Our target was a transcriptional repressor from Verrucomicrobiota, possibly a single domain of it: MSTNFMPAKKHSCCDGHTHHDRGALSDWNDRLQSSGYKLTKPRLAVLKYLHQQVNPTTNRQIYSEISGECDMASIYRTIHLLLKINMVQQFDFGDGVARYELMSTEGDNHHHHMICTECSTVVEVNHCFPKSLTETLAKHTGFKKITHNLEFFGMCPCCQ

The starting design was a 91-residue minibinder: SPRRELRRVIRELRRALLRLLGIRVILNPDPYAEEGADPDEDPDEVHMTFTMSAENGARLFSSPRAMRGFERILIRALRRIRRIRRRARAQ

The predicted pose of the binder on its target:
Amino acid sequence: MSTNFMPAKKHSCCDGHTHHDRGALSDWNDRLQSSGYKLTKPRLAVLKYLHQQVNPTTNRQIYSEISGECDMASIYRTIHLLLKINMVQQFDFGDGVARYELMSTEGDNHHHHMICTECSTVVEVNHCFPKSLTETLAKHTGFKKITHNLEFFGMCPCCQ
Amino acid sequence: SPRRELRRVIRELRRALLRLLGIRVILNPDPYAEEGADPDEDPDEVHMTFTMSAENGARLFSSPRAMRGFERILIRALRRIRRIRRRARAQ
């Protein structure tokens, strides 16, 4: 196996969550439409909210900010849709509550994060499963589309 | 019910991955069953989020035996999940 799990350091540690340049909101709306989905009011509201966030957020946090525009059920369905088409990444911080963040617009499958167990900083890491894993799973299970995210947790350099 | 069967399979999958190398997994579509059915949901599509310590990740990716075990656990669970989903849709 040729993978290396040591995270690539991008900035000073302990200065907070890594900010991604997400480009223009309209690019995200275009991606959703290009995937074959209507730009409904709930979908636009969720994309707009996520586009403005610096940290991964829970569905409850999303609802608290946009409840005037859509109900909780619409938020859950929208998040599920965005996960399916790889516009959103899901995080498990180990506290039992899933969090979500817009993915990079680079258009590849590099969906890897390291979460610091002390300060909760999220850092992108340069690892992925071998391509043969996805092919093996699809071949032996009959699934037409298998997508995935990898998360790692550990201690960032600042907290070591 | 199909939801109960899916939860049982997912619980077994979660336990197996934890025993292997402390690997957590979340599958989508997930147990937010209270949201109602999504008519566009394809039973042949799945998204998985895996979470593990960096140390155990290194062990997984550097051990062909561990990777084969990971694959077998996933194949077994995913076959069952797909069968349940397809049966439920056929009704």
């Amino acid at each position: 196996m040729s993978t290396n799990f040591m995270p690539a350091k991008k900035h000073s540690c302990c200065d907070g969550h890594t900010h991604h340049d997400r480009g223009a909101l309209s690019d995200w709306n275009d991606r959703l439409q290009s995937s074959g989905y209507k730009l409904t009011k709930p979908r636009l509201a969720v994309l707009k909210y996520l586009h403005q966030q610096v940290n991964p957020t829970t569905n409850r946090q999303i609802y608290s900010e946009i409840s005037g525009e859509c109900d909780m059920a619409s938020i859950y369905r929208t998040i599920h849709l965005l996960l399916k088409i790889n516009m959103v990444q899901q995080f498990d911080f180990g506290d039992g509550v899933a969090r979500y963040e817009l993915m990079s617009t680079e258009g590849d499958n590099h969906h890897h994060h390291m979460i610091c167990t002390e300060c909760s900083t999220v850092v992108e890491v340069n690892h992925c499963f071998p391509k043969s894993l996805t092919e093996t799973l699809a071949k032996h299970t009959g699934f037409k589309k298998i997508t995935h995210n990898l998360e790692f947790f550990g201690m960032c350099p600042c907290c070591q | 019910s199909p939801r109960r069967e899916l939860r049982r399979v997912i619980r077994e999958l979660r336990r197996a991955l934890l025993r292997l190398l402390g690997i957590r997994v979340i599958l989508n579509p997930d147990p937010y069953a209270e949201e109602g059915a999504d008519p566009d949901e394809d039973p042949d599509e799945v998204h998985m989020t895996f979470t593990m310590s960096a140390e155990n990740g290194a062990r997984l990716f550097s051990s062909p035996r561990a990777m084969r075990g990971f694959e077998r656990i996933l194949i077994r669970a995913l076959r069952r999940i797909r069968r349940i989903r397809r049966r439920a849709r056929a009704q």

Let's begin with the site. The binder's second strand paired, backbone to backbone, with the target strand running from Lys145 to Phe153. On one side, the binder's helices covered a largely hydrophobic surface that included target Phe129, Leu137 and Phe143. On the other, its first strand and a long loop reached target Tyr76, His80, Gln90 and Asp92.

All structures and binding effects here were computed, and it would take experiments to confirm them. Each variant was compared with the parent sequence, meaning the best binder up to that point.

## Variant 1: Phenylalanines and the third helix

Together, F50M, F61L, L78R and R82K were predicted to weaken binding greatly. In the parent sequence, binder Phe50 and Phe61 lay against target Phe129, and binder Leu78 and Arg82 against target Phe143. The variant could not be placed reliably, so we can only infer that losing aromatic surface and putting charge in a hydrophobic contact were costly.

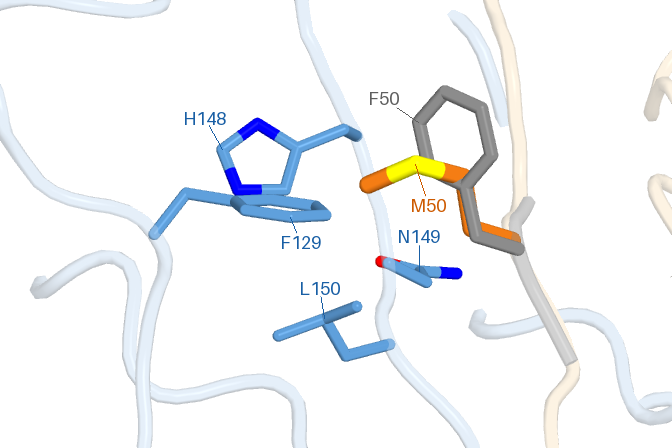
F50M overlaid on the earlier pose near target Phe129 and His148, with the old side chain gray, the new one orange and target residues blue. Here and below, any dashes link polar atoms that lie close in one sampled model; the discussion ignores those that don't recur across predictions.

## Variant 2: Small side chains

With T51S and A54V, predicted affinity stayed about the same, and neither was kept. Binder Ser51 still touched target Glu151 but lacked threonine's hydrogen bond to it and its contact with target Phe153. Binder Val54 made the same backbone bond to Phe153 as alanine had.

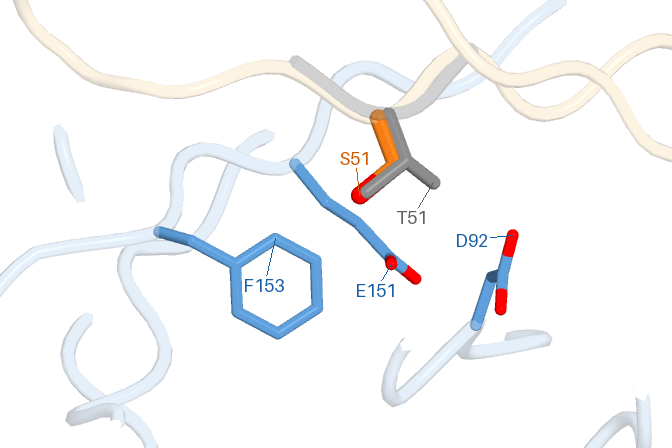
T51S beside target Asp92, Glu151 and Phe153.

## Variant 3: A hydroxyl and a charge reversal

F50Y and E71R were expected to leave affinity essentially unchanged. Binder Tyr50 stayed on target Phe129 and added a hydrogen bond to His148, while binder Arg71 reached target Thr136 as well as Leu133. Losses elsewhere, including binder Phe61's contact with target Phe152, may have offset these gains. The parent sequence stood.

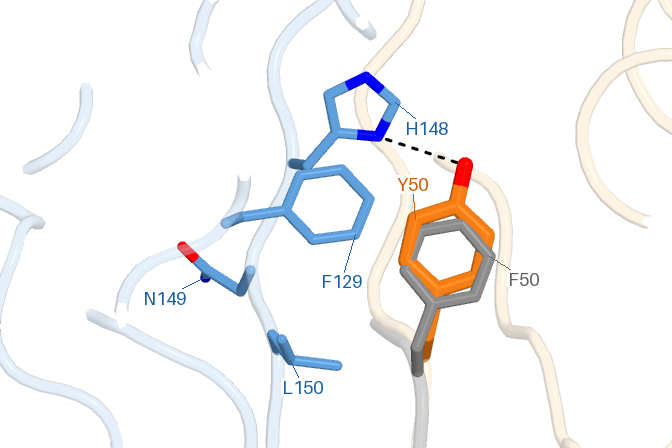
F50Y among target Phe129, His148, Asn149 and Leu150.

## Variant 4: In and around the pairing strand

The combination of N28G, T49Q, T51S and A54V was predicted to strengthen binding, and it became the parent sequence. Binder Thr49 had hydrogen-bonded to target Gln90; the longer glutamine lay against target Leu83 and Gln90 and bonded to Asn149. Binder Ser51 now hydrogen-bonded to target Asp92 instead of Glu151, and binder Val54 gained hydrophobic contacts with target Met114 and Phe152. Position 28 only grazed the target, before and after.

Recall that T51S and A54V had made little difference as a pair. That suggests the gain needed T49Q, N28G or both, perhaps working with that pair.

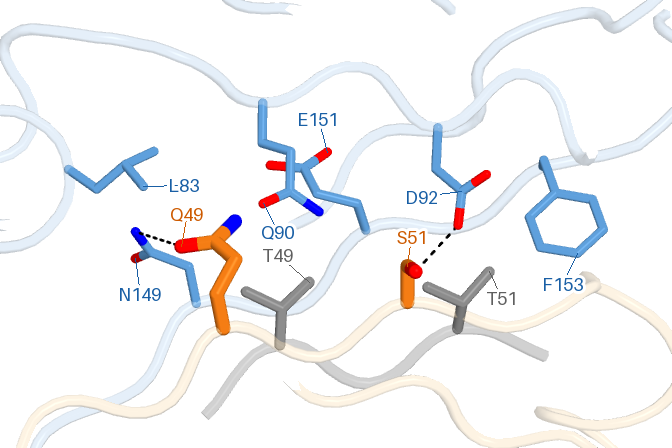
T49Q and T51S with target Leu83, Gln90, Asp92, Asn149 and Glu151.

## Variant 5: Strand, loop and helix

I26V, E34R, D38S and F61L had little net effect on predicted affinity and were not retained. Binder Leu61 kept target His127 and Phe129 but lost phenylalanine's reach to Cys128, Leu150 and Phe152. Binder position 38 let go of target Arg77, while 26 and 34 had been peripheral anyway. New packing, such as binder Met52 against target Leu150, may have compensated.

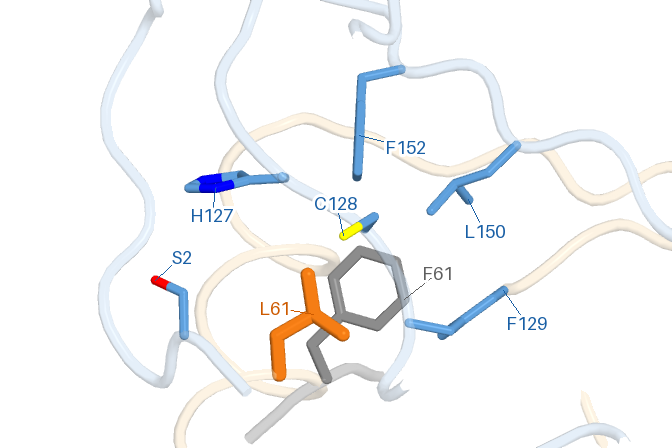
F61L near target His127, Cys128, Phe129, Leu150 and Phe152.

## Variant 6: Redistributing aromatic rings

Predicted affinity decreased with Q49R, F50M, F70W and I75Y. Binder Arg49 kept only target Gln90, giving up Leu83 and the hydrogen bond to Asn149. Binder Tyr75 lost isoleucine's contact with target Leu137, whereas positions 50 and 70 kept their partners. The losses at 49 and 75 are plausible causes, though neither was tested alone.

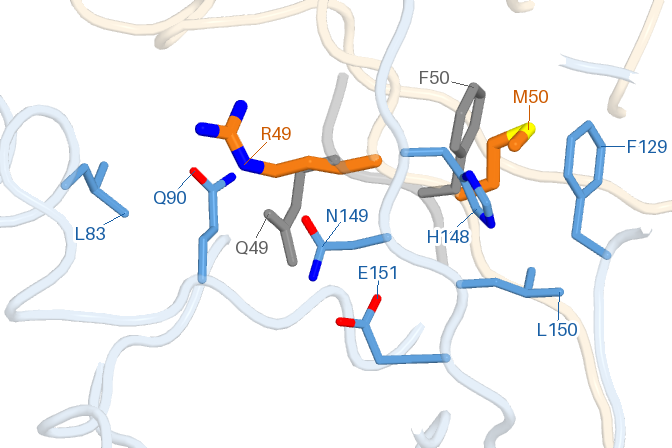
F50M and Q49R with target Leu83, Gln90, Phe129, His148 and Asn149.

## Variant 7: The acidic loop

D40P, E41Q, D44T and R82K were expected to reduce affinity. Binder Asp40 had touched target Tyr37 and formed a salt bridge with target Arg43, and proline did neither. Binder Gln41 made no lasting contact, while Thr44 and Lys82 preserved their hydrogen bonds to the target backbone. The salt bridge from binder Asp42 to target Lys144 also disappeared, so poorer charge pairing may explain the result.

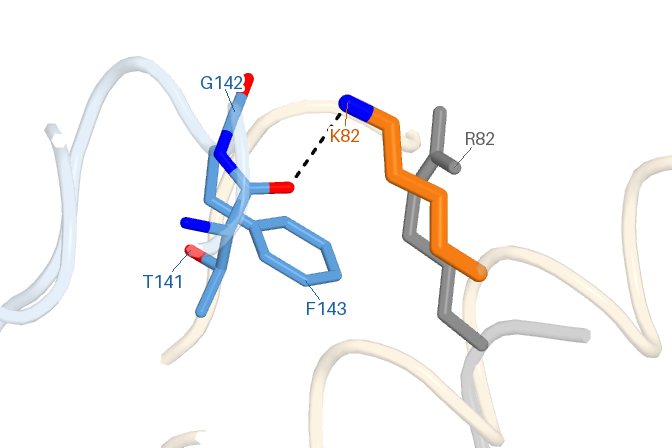
R82K beside target Thr141, Gly142 and Phe143.

## Variant 8: Exchanging polar and nonpolar

E35I, D40N, L78N and R82L brought a large decrease in predicted affinity. Binder Ile35 removed a like charge near target Asp71, but neutral Asn40 lost the bridge to target Arg43. Binder Leu82 could not reproduce arginine's hydrogen bond to target Gly142. And notice that binder Asn78 still touched target Thr141 and Phe143. A contact can survive with less suitable chemistry, here probably a polar amide against a hydrophobic ring.

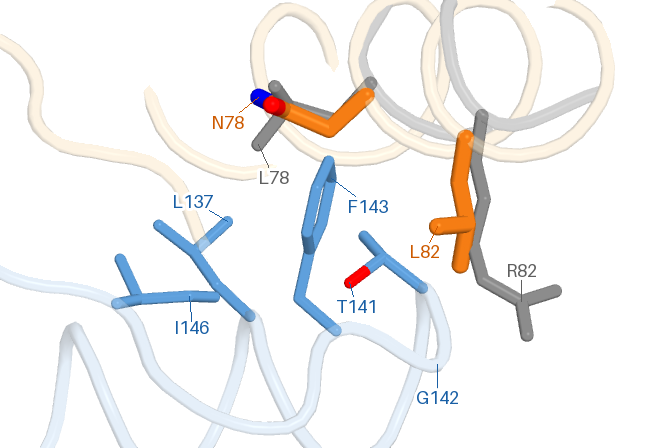
R82L and L78N near target Leu137, Thr141, Gly142 and Phe143.

## Variant 9: Two changes of charge

R24E with L78K was predicted to weaken binding sharply, and no dependable bound structure emerged. Binder Arg24 had formed a salt bridge with target Asp92, which glutamate would be expected to repel. Lysine put a charge where binder Leu78 had met target Phe143. Either mutation could have been responsible.

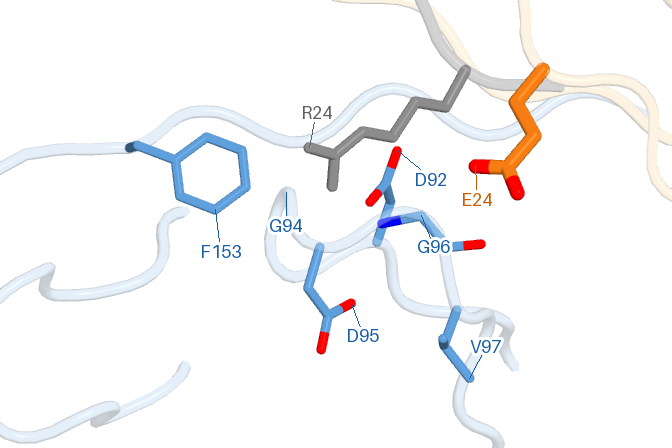
R24E with target Asp92, Gly94, Asp95 and Phe153.

## Variant 10: Hydrophobic loop residues

P29F and E35I were expected to reduce affinity. Binder Pro29 had nestled against target Tyr76, Arg77 and His80, whereas phenylalanine merely brushed target Lys84. Binder Ile35 found no stable partner. The links from binder Asp40 to target Arg43 and from binder Ser51 to target Asp92 also broke, perhaps because the rigid proline had helped shape the loop.

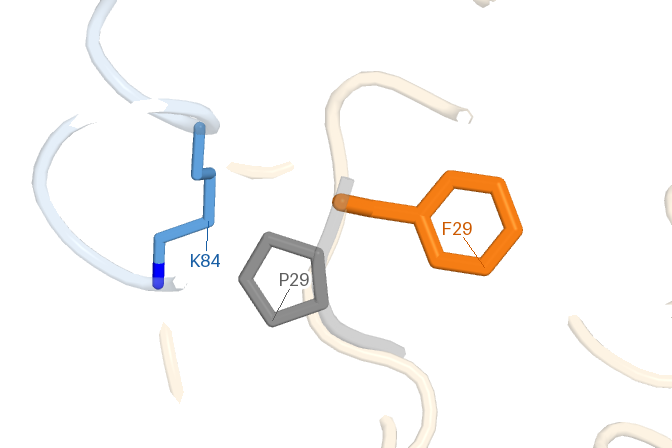
P29F near target Lys84, with the old binder overlaid on the new pose.

## Variant 11: Loop acids and larger rings

For D42E, D44N, M52F and I81Y, predicted affinity decreased greatly. Binder Phe52 added contacts with target Phe129 and Leu150, binder Tyr81 settled against target Phe143, and binder Asn44 kept its backbone bonds. But the binder shifted, and its Glu42, though still acidic, lost the salt bridge to target Lys144. The added bulk may have disturbed the overall fit.

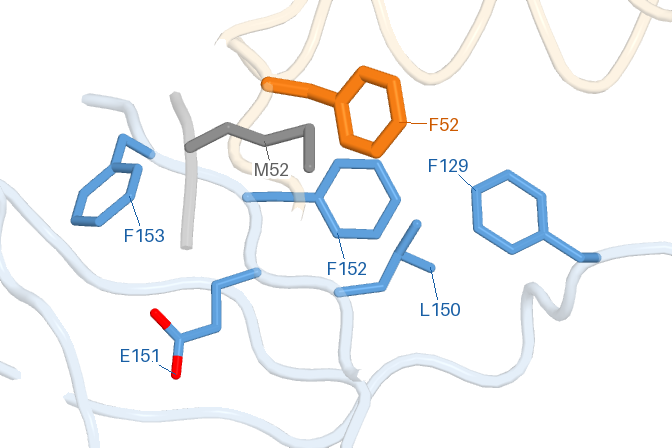
M52F among target Phe129, Leu150 and Phe152.

## Variant 12: Two helical arginines

R82E and R85Y were predicted to weaken binding. Binder Glu82 remained against target Gly142 and Phe143 but lost the hydrogen bond to the Gly142 backbone, which a carboxylate cannot donate. Binder Tyr85 made fuller contact with target Phe143 than arginine had, apparently without making up the difference.

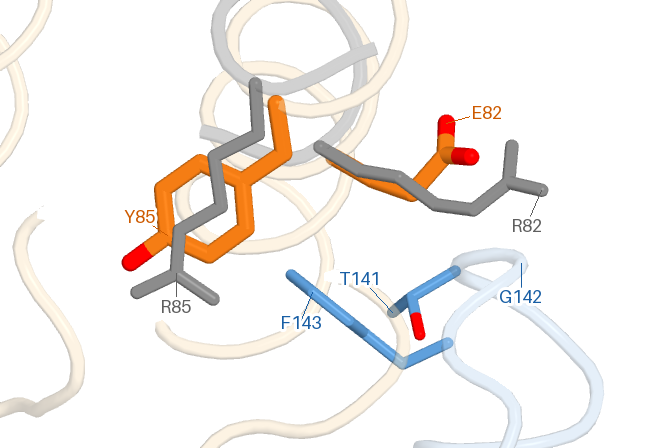
R82E and R85Y beside target Thr141, Gly142 and Phe143.

## Variant 13: A valine and an aspartate

With M48V and R85D, predicted affinity decreased. Binder Val48 kept the backbone bonds to target Thr147 and Asn149, and position 85 lost only a glancing touch on target Phe143. Binder Arg24 lost some contacts too, but similar losses had been tolerated in variant 5. The contacts offered no clear explanation.

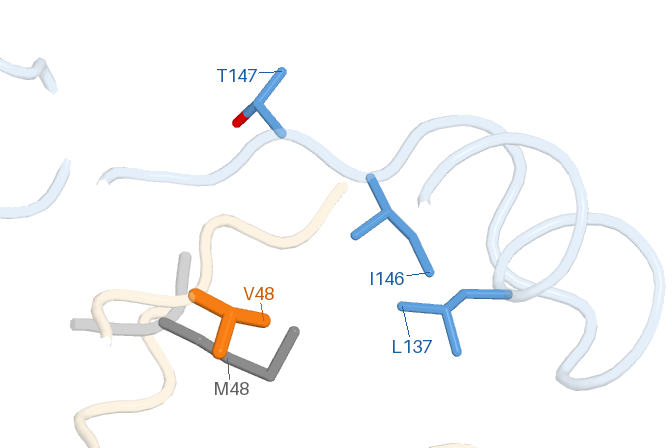
M48V near target Leu137, Ile146 and Thr147.

## Variant 14: An asparagine and a leucine

I26N and A66L were expected to enhance affinity, and both entered the parent sequence. Binder Ile26 had skimmed target Gln90, Ala98 and Tyr100, and asparagine likewise only skimmed target His80 and Tyr100. Position 66 had no lasting target contact with either side chain. Direct contacts did not explain the gain; an effect on the binder's own fold is one possibility.

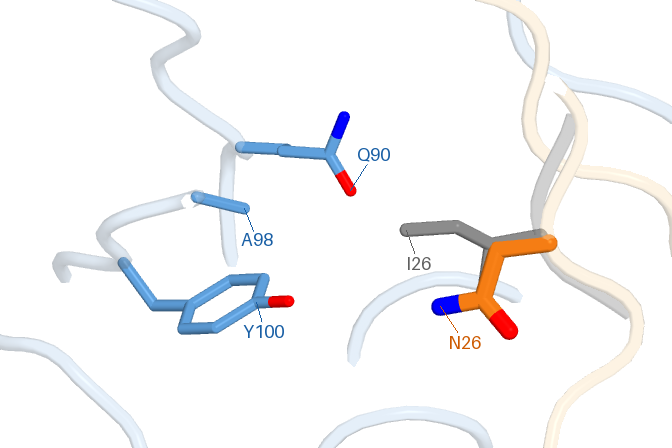
I26N near target Gln90, Ala98 and Tyr100.

## Variant 15: The pairing strand and second helix

V46Y, F50H, S53L and F61Y were predicted to weaken binding greatly. Binder Val46 had rested on target Phe143 and Ile146, binder Ser53 on target Phe153, and both binder phenylalanines on target Phe129 and Leu150. The variant adopted a different pose, in which none of these positions held the target. Extra bulk and polarity may have disrupted the strand pairing.

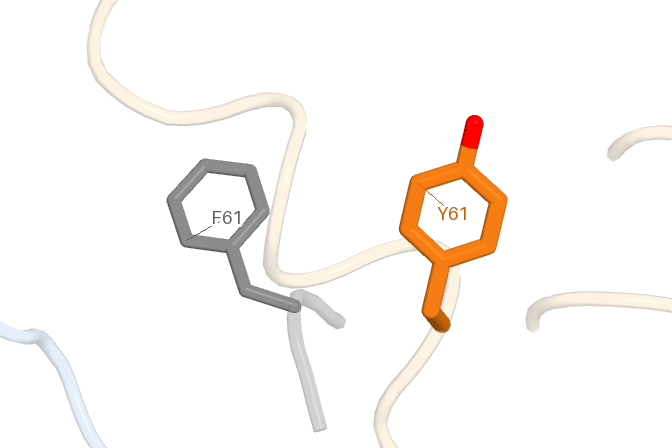
F61Y with the old binder overlaid on the new pose and no target residue near enough to draw.

## What this target wants

The best design overall was variant 14, carrying I26N, N28G, T49Q, T51S, A54V and A66L, with predicted affinity far above that of the start.

Its sequence was: SPRRELRRVIRELRRALLRLLGIRVNLGPDPYAEEGADPDEDPDEVHMQFSMSVENGARLFSSPRLMRGFERILIRALRRIRRIRRRARAQ

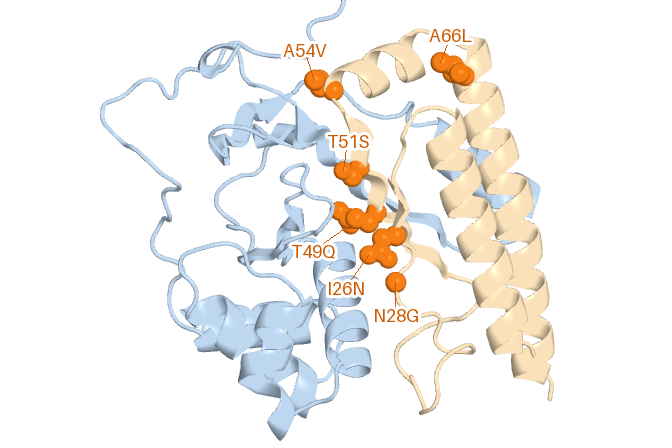
The final complex, with the target pale blue, the binder pale orange and side chains that differ from the start as orange spheres.

So what should we take away? The predictions favored a binder whose residues 44 to 54 paired with the backbone of target Lys144 to Phe153. Along that stretch they favored Gln49, Ser51 and Val54, as a set with Gly28, matching polar groups to target Asn149 and Asp92 and a small hydrophobic group to target Met114. Binder Val46, Phe50, Phe61, Ile75 and Leu78 covered the hydrophobic surface, although tyrosine at 50 and leucine at 61 were each tolerated in one combination.

Around that core, the favored design paired binder Arg24, Asp40 and Asp42 with target Asp92, Arg43 and Lys144, respectively. It also kept binder Pro29 against the target helix and binder Arg82 bonded to the backbone of target Gly142.

Because mutations always came in groups, what to avoid remains an inference. Every variant with a polar or charged residue at binder position 78 was predicted to bind far more weakly. The predictions also argued against breaking the salt bridges, replacing binder Pro29 or Arg82, and crowding the pairing strand with new rings at 46 or 52.